Q: A lone phenylalanine sits in a helix near the end of the target chain, at the site the binder covers. What are the two proteins?

A: The target is a putative restriction endonuclease domain-containing protein from Cyanophyceae, possibly just one domain of it, and the design is a 94-residue minibinder. All structures and outcomes here come from comparing computed interfaces, with nothing measured.

Q: These are the starting sequences.

Target: MAGATRATITRDMPPPALVIEVVSPGEANRLRDYRYKHTEYAARAIAEYWIVDPETRQVTVCQWIEGQYEDTRLHGAEPIRSTVVPELTLTVDQLFAPGQE

Binder: EEEEEEKEEEKLIEFVEEVLEKAEKGEEIDLEELNNKNFPKRFKIFLLIVKLLLKSRGFLKKKNKLIFEIYPNPGGGYKIFVNRADDRRLKKKQ

Computed backbone of the complex, before any changes:
């Protein structure tokens, strides 16, 4: 029996440890991800939140530390570091150029 | 145009769910196939994230250490929820 794949079942799942959002075009979507969801996830103590922004080619990693998010804005050759997936080994440039390899 | 984007999003989600089910069963996953899928550029970033999460899973113990859930957003796009399978909160029902 494989592990528990619960992609379609969400009712009794615990809150996530990491949320990743890819920002959709438009000011409403940017406000949603950078402000409203940022506040909501911090209030829910979600350990780590990534805002992946194709328009600005920036990744913001929000880490919940002592009651609030501490944000790290990353771009270019800077590596993305995660406390939930510490094995992750990519840079922001690698993330935003998926079709060039 | 908008209808085609919704259909592409549904196909993307179905594809990723199929990949995650195979990974949970311990089946082989060709991670380079994720790069070769013919999705619009805006979705390829999402697929690369999925690929990288699956690669990170390969460093974890065999049975799986990450659980992924994918949800559409009302205004467009998706979010990925990630948990570690041995998260203490999964055990804290008491």
């Amino acid at each position: 029996m494989a592990g528990a794949t619960r992609a379609t079942i969400t009712r009794d799942m615990p809150p996530p440890a990491l949320v990743i959002e890819v920002v959709s075009p438009g000011e409403a979507n940017r406000l949603r991800d950078y402000r409203y969801k940022h506040t909501e996830y911090a209030a829910r103590a979600i350990a780590e939140y990534w805002i992946v922004d194709p328009e600005t080619r920036q990744v913001t990693v929000c880490q919940w530390i002592e009651g609030q998010y501490e944000d790290t804005r990353l771009h270019g050759a800077e590596p993305i570091r995660s406390t939930v997936v510490p094995e992750l080994t990519l840079t922001v440039d690698q993330l935003f150029a998926p079709g060039q390899e | 145009e908008e209808e085609e984007e919704e259909k592409e999003e549904e196909k993307l989600i179905e594809f990723v769910e199929e990949v995650l089910e195979k990974a949970e069963k311990g089946e082989e996953i060709d991670l380079e196939e994720l790069n070769n899928k013919n999705f619009p550029k805006r979705f390829k970033i999402f697929l690369l994230i999925v690929k990288l999460l699956l690669k990170s899973r390969g460093f974890l113990k065999k049975k799986n250490k990450l659980i992924f859930e994918i949800y559409p957003n009302p205004g467009g796009g998706y979010k990925i929820f990630v948990n570690r399978a041995d998260d203490r909160r999964l055990k804290k029902k008491q």

Each step makes swaps in the binder's best version so far, the baseline. What happens with Ile49 to Ser and Leu90 to Asp?

A: The calculation strongly disfavors them. Ile49, in the binder's third helix, packs against target Ile20 and Leu95, while Leu90, in its last helix, rests on target Pro14. The variant has no reliable pose, plausibly because polar groups suit these greasy surfaces poorly.

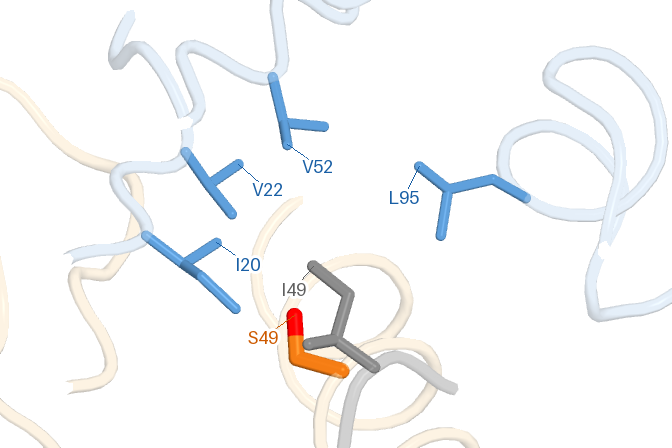
Ile49 to Ser, overlaid on the earlier pose near target Ile20 and Leu95, with the old side chain gray, the new orange and target residues blue. The close-ups each come from a single predicted structure, whose polar contacts are dashed; the text follows the consensus of the predictions, so the two can differ.

Q: And Arg42 to Ala, Ser56 to Leu, Val82 to Ile and Lys91 to Ala?

A: This set is favored and becomes the baseline. In the third helix, Leu56 packs on target Glu87 and Leu88, which serine only grazed. On the second strand, Ile82 keeps valine's backbone hydrogen bonds to target Ala17 and Leu18, and its extra carbon reaches Ile20. Ala42 brushes the target, and position 91 stays clear. Fuller nonpolar packing may explain the gain, though no swap is isolated.

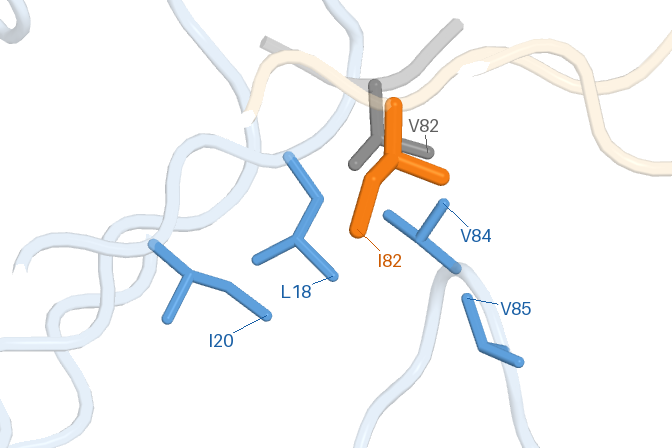
Val82 to Ile beside target Leu18, Ile20, Val84 and Val85.

Q: What about Ile70 to Pro, Asn73 to Trp, Lys79 to Trp and Phe81 to Leu?

A: They are heavily disfavored, leaving no trustworthy pose. In the baseline, Asn73 hydrogen-bonds to target Glu21, Lys79 lies against that glutamate, and Phe81 covers target Pro16 and Val19. Ile70 scarcely touches the target, but proline there removes a backbone hydrogen-bond donor from the first strand. Two bulky tryptophans could also crowd the interface.

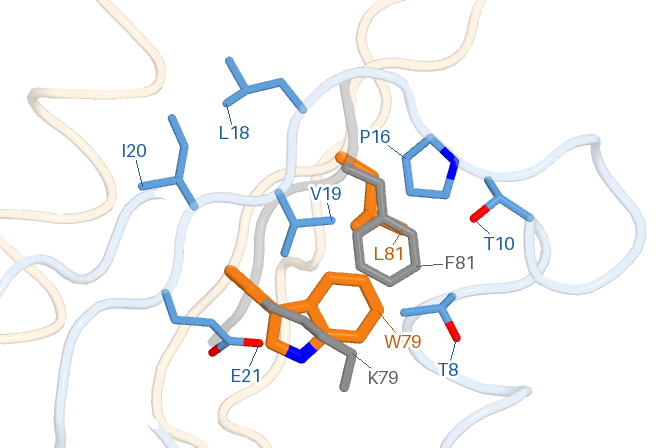
Phe81 to Leu and Lys79 to Trp near target Pro16, Val19 and Glu21.

Q: How do Glu17 to Asp, Asn83 to Ala and Leu90 to Ala fare?

A: The calculation disfavors them by a wide margin. Asn83 hydrogen-bonds to the target backbone at Pro15 and Ala17 and packs on Pro16, while Leu90 meets Pro14. Neither alanine keeps a steady contact, and the pose moves. Binder position 17 is off the interface, so losing hold of the proline-rich loop is the likelier cause.

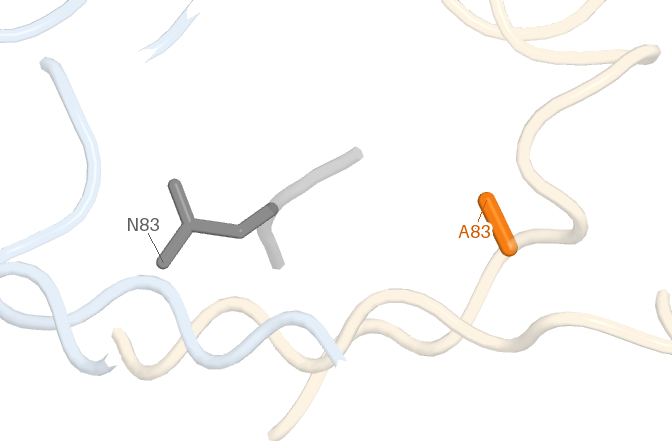
Asn83 to Ala, with the old binder overlaid on the new pose and no target residue close enough to draw.

Q: What of Glu17 to Lys with Leu20 to Ile?

A: The calculation is indifferent, so the baseline stays. Both sit in the binder's first helix, without steady target contact before or after. A few contacts appear elsewhere but bring no advantage.

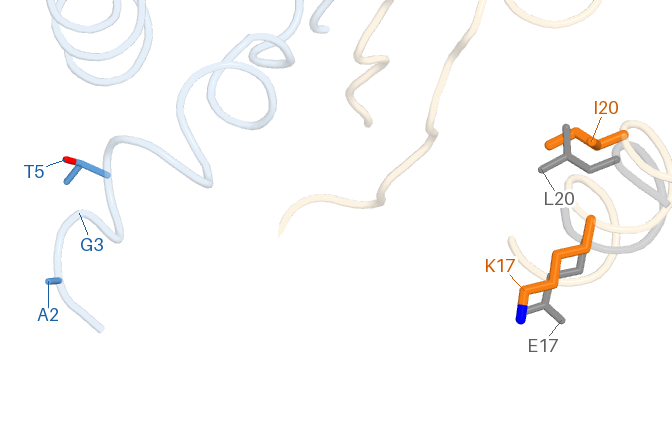
Glu17 to Lys and Leu20 to Ile, with target Ala2, Gly3 and Thr5.

Q: Next come Tyr71 to Glu, Asn73 to Arg and Ile82 to Phe.

A: These are sharply disfavored, and no dependable pose emerges. Tyr71, on the first strand, packs on target Ala7 and Met13, a poor setting for a charge. Arginine at 73 could be repelled by target Arg32, and phenylalanine may be too large for Ile82's place against target Leu18 and Ile20. Any of these could be responsible.

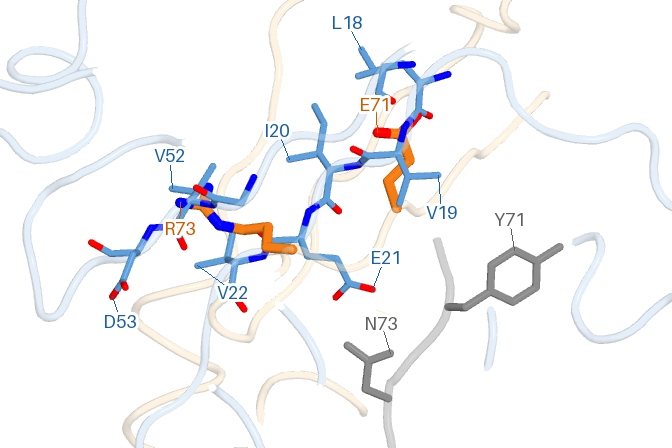
Tyr71 to Glu and Asn73 to Arg, overlaid on the earlier pose, with target residues including Val19, Ile20 and Glu21.

Q: And Ile45 to Thr, Asn73 to Leu and Arg84 to Tyr?

A: They are neither favored nor disfavored, and are not kept. In a shifted pose, Thr45 retains isoleucine's packing on target Pro54 and Phe96 and adds Val22. Leu73 trades the hydrogen bond to target Glu21 for packing. Tyr84 loses the salt bridge to target Glu87 but still bonds to Val84's backbone and now packs on that residue. Gains and losses may cancel.

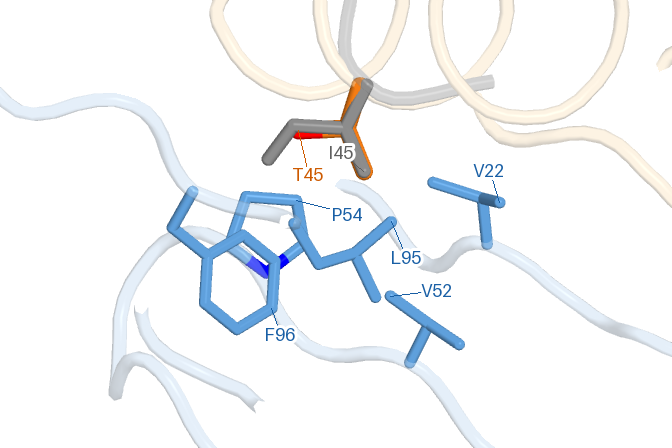
Ile45 to Thr among target Val22, Pro54, Leu95 and Phe96.

Q: What do Leu31 to Lys and Asp87 to Glu do?

A: The calculation sees little difference, and the baseline holds. These positions, in the binder's second and last helices, make no steady target contact in either version.

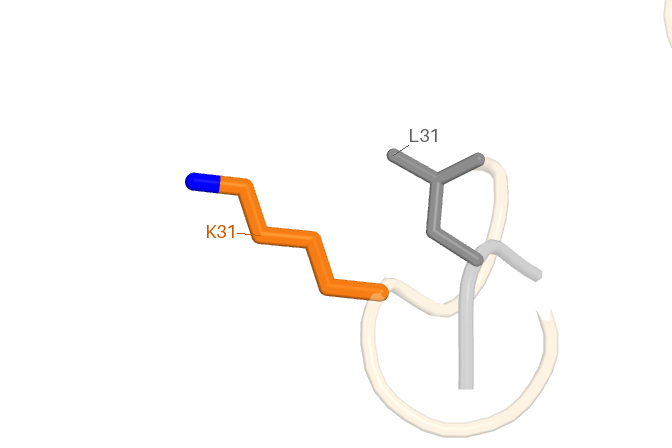
Leu31 to Lys, with no target residue near enough to draw.

Q: How about Lys37 to Ser, Lys61 to Leu and Tyr78 to Phe?

A: The calculation favors them, and all are carried forward. Binder positions 37 and 61 stay off the target, and Phe78 only skims target Ile20, Glu21 and Val22, as tyrosine did. Elsewhere, binder Ile80 gains packing on target Ile20, and Arg89 on Pro14. The swapped residues' own contacts do not explain the improvement.

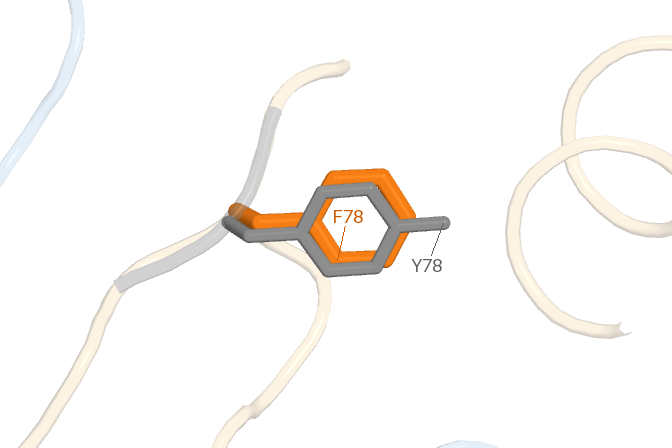
Tyr78 to Phe, with no target residue within drawing range.

Q: What follows from Lys92 to Leu and Lys93 to Ala?

A: It is about a tie, leaving the baseline unchanged. In the last helix, position 92 stays clear of the target, while Ala93 gives up lysine's salt bridge to target Asp12. Binder Arg89 also loses its hold on target Pro14 and Pro15, so these peripheral contacts seem dispensable.

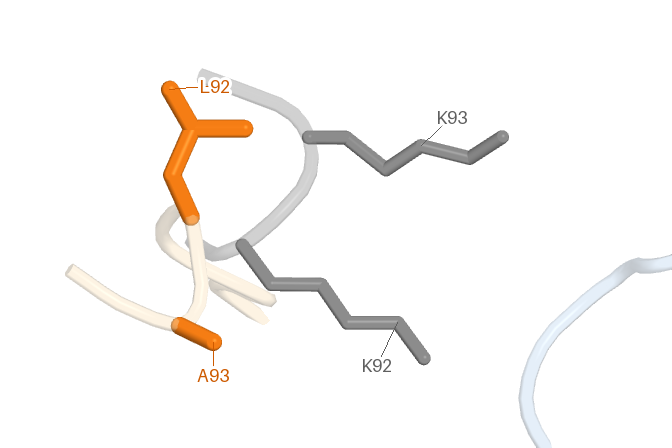
Lys93 to Ala and Lys92 to Leu, with the old binder overlaid on the new pose and no target residue close enough to show.

Q: And Lys79 to Val with Asn83 to Thr?

A: This pair is favored and forms the new baseline. Lys79 packs on target Glu21 but brings its positive charge close to target Lys37. Valine removes that charge and touches the area only lightly. Thr83 keeps the packing on target Pro16 without asparagine's hydrogen bond to Ala17, and the pose adjusts. Relieved repulsion may help, as may the strand preference of both beta-branched residues.

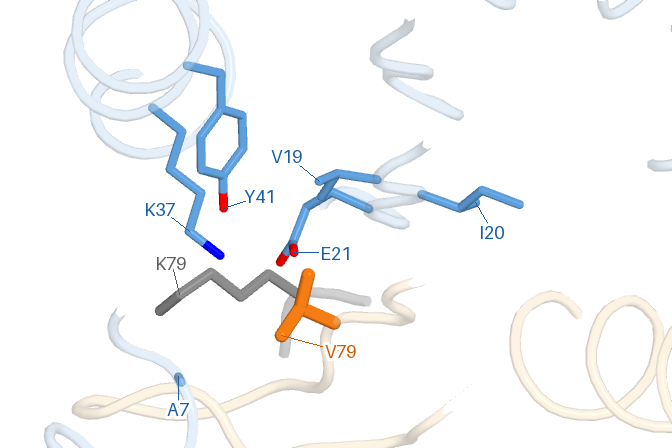
Lys79 to Val near target Val19, Glu21, Lys37 and Tyr41.

Q: What about Ala42 to Leu and Leu66 to Phe?

A: They are strongly disfavored by the calculation. Leu42 loses alanine's light touch around target Val22 and Pro54. On the first strand, Phe66 packs on target Val84, which leucine only brushed. The pose shifts, parting binder Ile45 from target Phe96 and Ile49 from Ile20, so the new packing may come at the expense of central contacts.

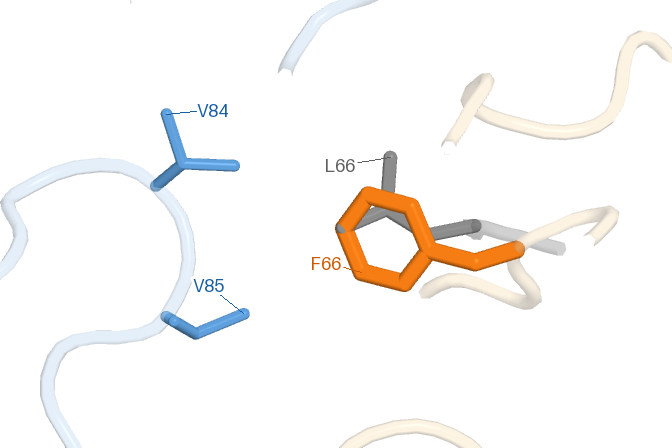
Leu66 to Phe beside target Val84 and Val85.

Q: How does the binder take Leu31 to Lys, Ile45 to Thr and Gly77 to Arg?

A: The calculation disfavors this heavily. Lys31 stays off the target, and Thr45 loses target Leu95. Arg77 packs on target Ser24 and Arg32, putting like charges together where glycine had no side chain. Binder Asn73 and Gly76 also lose hydrogen bonds to the target. The other swaps each appeared in neutral steps, on an earlier baseline, so suspicion falls on arginine without proof.

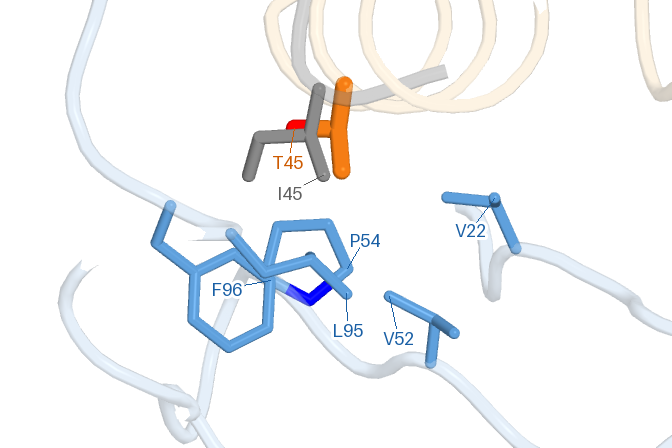
Ile45 to Thr facing target Val22, Pro54, Leu95 and Phe96.

Q: And Leu31 to Lys with Pro72 to Val and Thr83 to Tyr?

A: That combination is disfavored. Lys31 again makes no contact, and Val72 loses proline's slight touch on target Arg6 and Ala7. Tyr83 extends beyond target Pro16 to Met13 and Pro15, but the pose moves, and binder Phe59 and Leu60 lose their packing on target Glu87 and Val85. The ring's wider reach apparently fails to compensate.

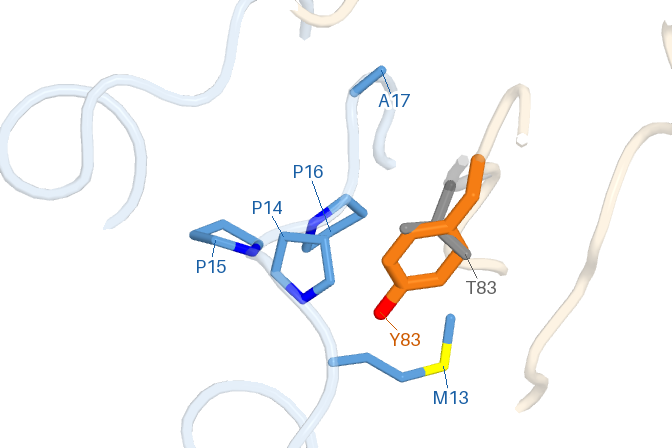
Thr83 to Tyr along target Met13 to Ala17.

Q: What happens with Ile45 to Tyr, Leu56 to Tyr and Pro72 to Ile?

A: They are disfavored by a large margin. Tyr45 keeps target Pro54 and Phe96 but loses Val22 and Leu95. Tyr56 holds only target Leu88, and Ile72 loses proline's faint contacts. The pose shifts and binder Ile49 leaves target Ile20, suggesting that the rings are too bulky for the helix to sit as before.

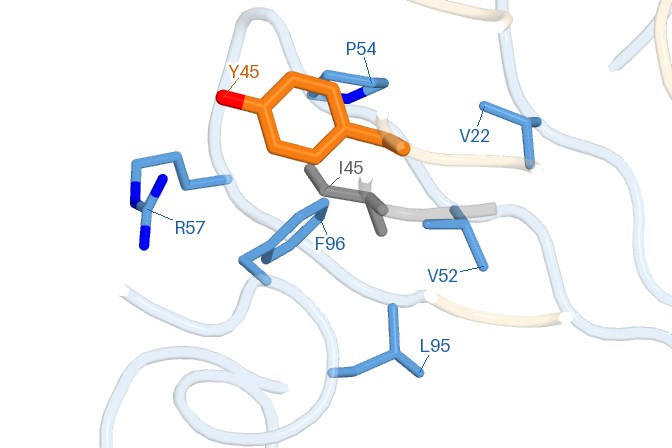
Ile45 to Tyr near target Val22, Pro54, Leu95 and Phe96.

Q: What of Leu60 to Ile, Leu66 to Tyr and Tyr78's replacement, Phe78, to Leu?

A: The calculation strongly disfavors them. Position 60 moves from target Val85 to Glu87, Tyr66 packs on Val85 and hydrogen-bonds to Glu87, and Leu78 grazes only target Glu21. Meanwhile, binder Leu52, Ile80 and Thr83 lose packing on target Leu88, Ile20 and Pro16, respectively. Those losses probably outweigh the new polar contact.

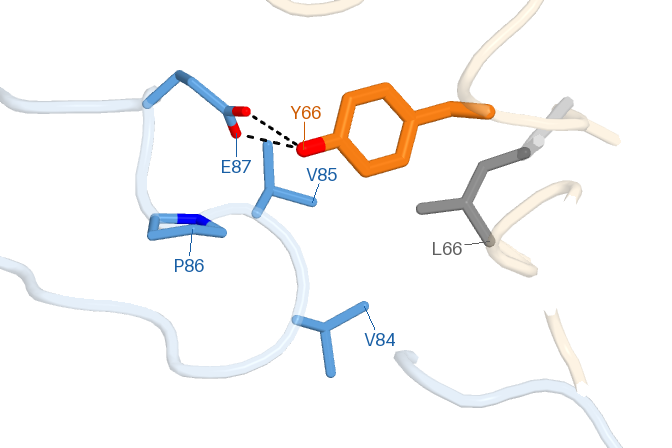
Leu66 to Tyr beside target Val84, Val85, Pro86 and Glu87.

Q: And Ala42 to Arg, Lys63 to Arg, Asn64 to Gln and Phe81 to Trp?

A: These are greatly disfavored. Arg42 packs on target Ser24 and Pro25, and Arg63 stays clear. Gln64 loses asparagine's hydrogen bond to target Glu87. Trp81 keeps target Pro16 and Val19 but exchanges Ile9 for Met13. Binder Ile45 also loses target Val22, and the blame cannot be pinned on one swap.

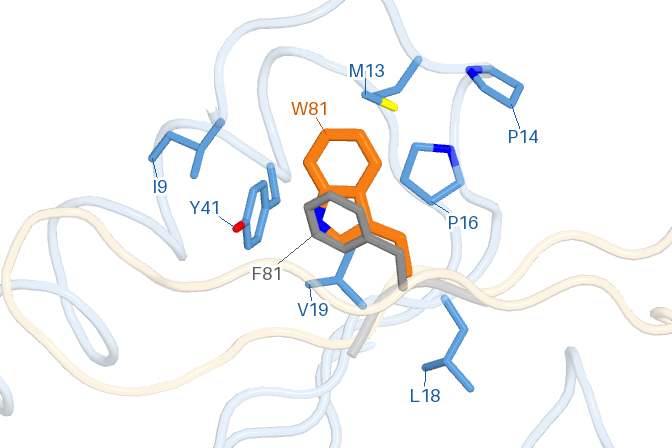
Phe81 to Trp among target Ile9, Met13, Pro16 and Val19.

Q: Which design comes out best?

A: The baseline formed by Lys79 to Val and Asn83 to Thr, which also carries Ala42, Leu56, Ile82, Ala91, Ser37, Leu61 and Phe78. The calculation favors it far above the start and models its interface confidently.

Final binder: EEEEEEKEEEKLIEFVEEVLEKAEKGEEIDLEELNNSNFPKAFKIFLLIVKLLLKLRGFLLKKNKLIFEIYPNPGGGFVIFITRADDRRLAKKQ

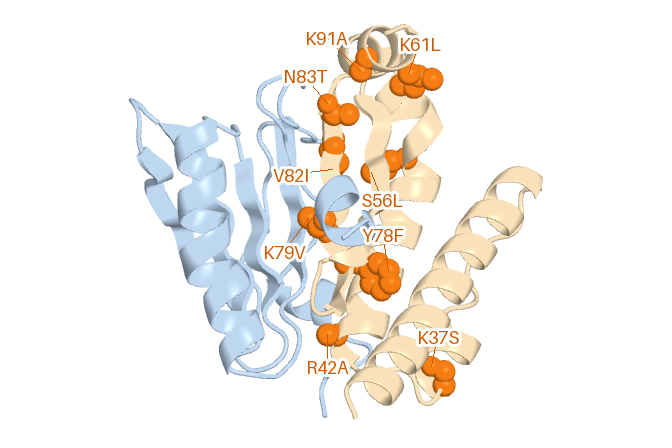
The final complex, with the target pale blue, the binder pale orange and side chains that differ from the start as orange spheres.

Q: What does this target want from a binder?

A: The predictions favor a strand that pairs with the target's backbone, next to a hydrophobic helix. On the strand, binder Ile80 and Ile82 hydrogen-bond through their backbones to target Ala17, Leu18 and Ile20, while Phe81 covers Ile9, Pro16 and Val19. Compact, uncharged residues do well together at binder positions 79 and 83.

On the helix, they favor medium-sized aliphatic side chains: binder Ile45, Leu48 and Ile49 against the target patch of Ile20, Val22, Pro54, Leu95 and Phe96, and Leu52, Leu56 and Leu60 along target Val85 to Leu88. Binder Asn64 and Asn73 add hydrogen bonds to target Glu87, Glu21 and Lys37, though one neutral step does without Asn73.

Since the swaps come in groups, the cautions are inferences. The predictions lean against positive charges near target Arg32 and Lys37, larger rings at binder positions 45, 56, 66 and 81 to 83, a small polar residue at 49, and stripping away contacts with the target's proline-rich loop.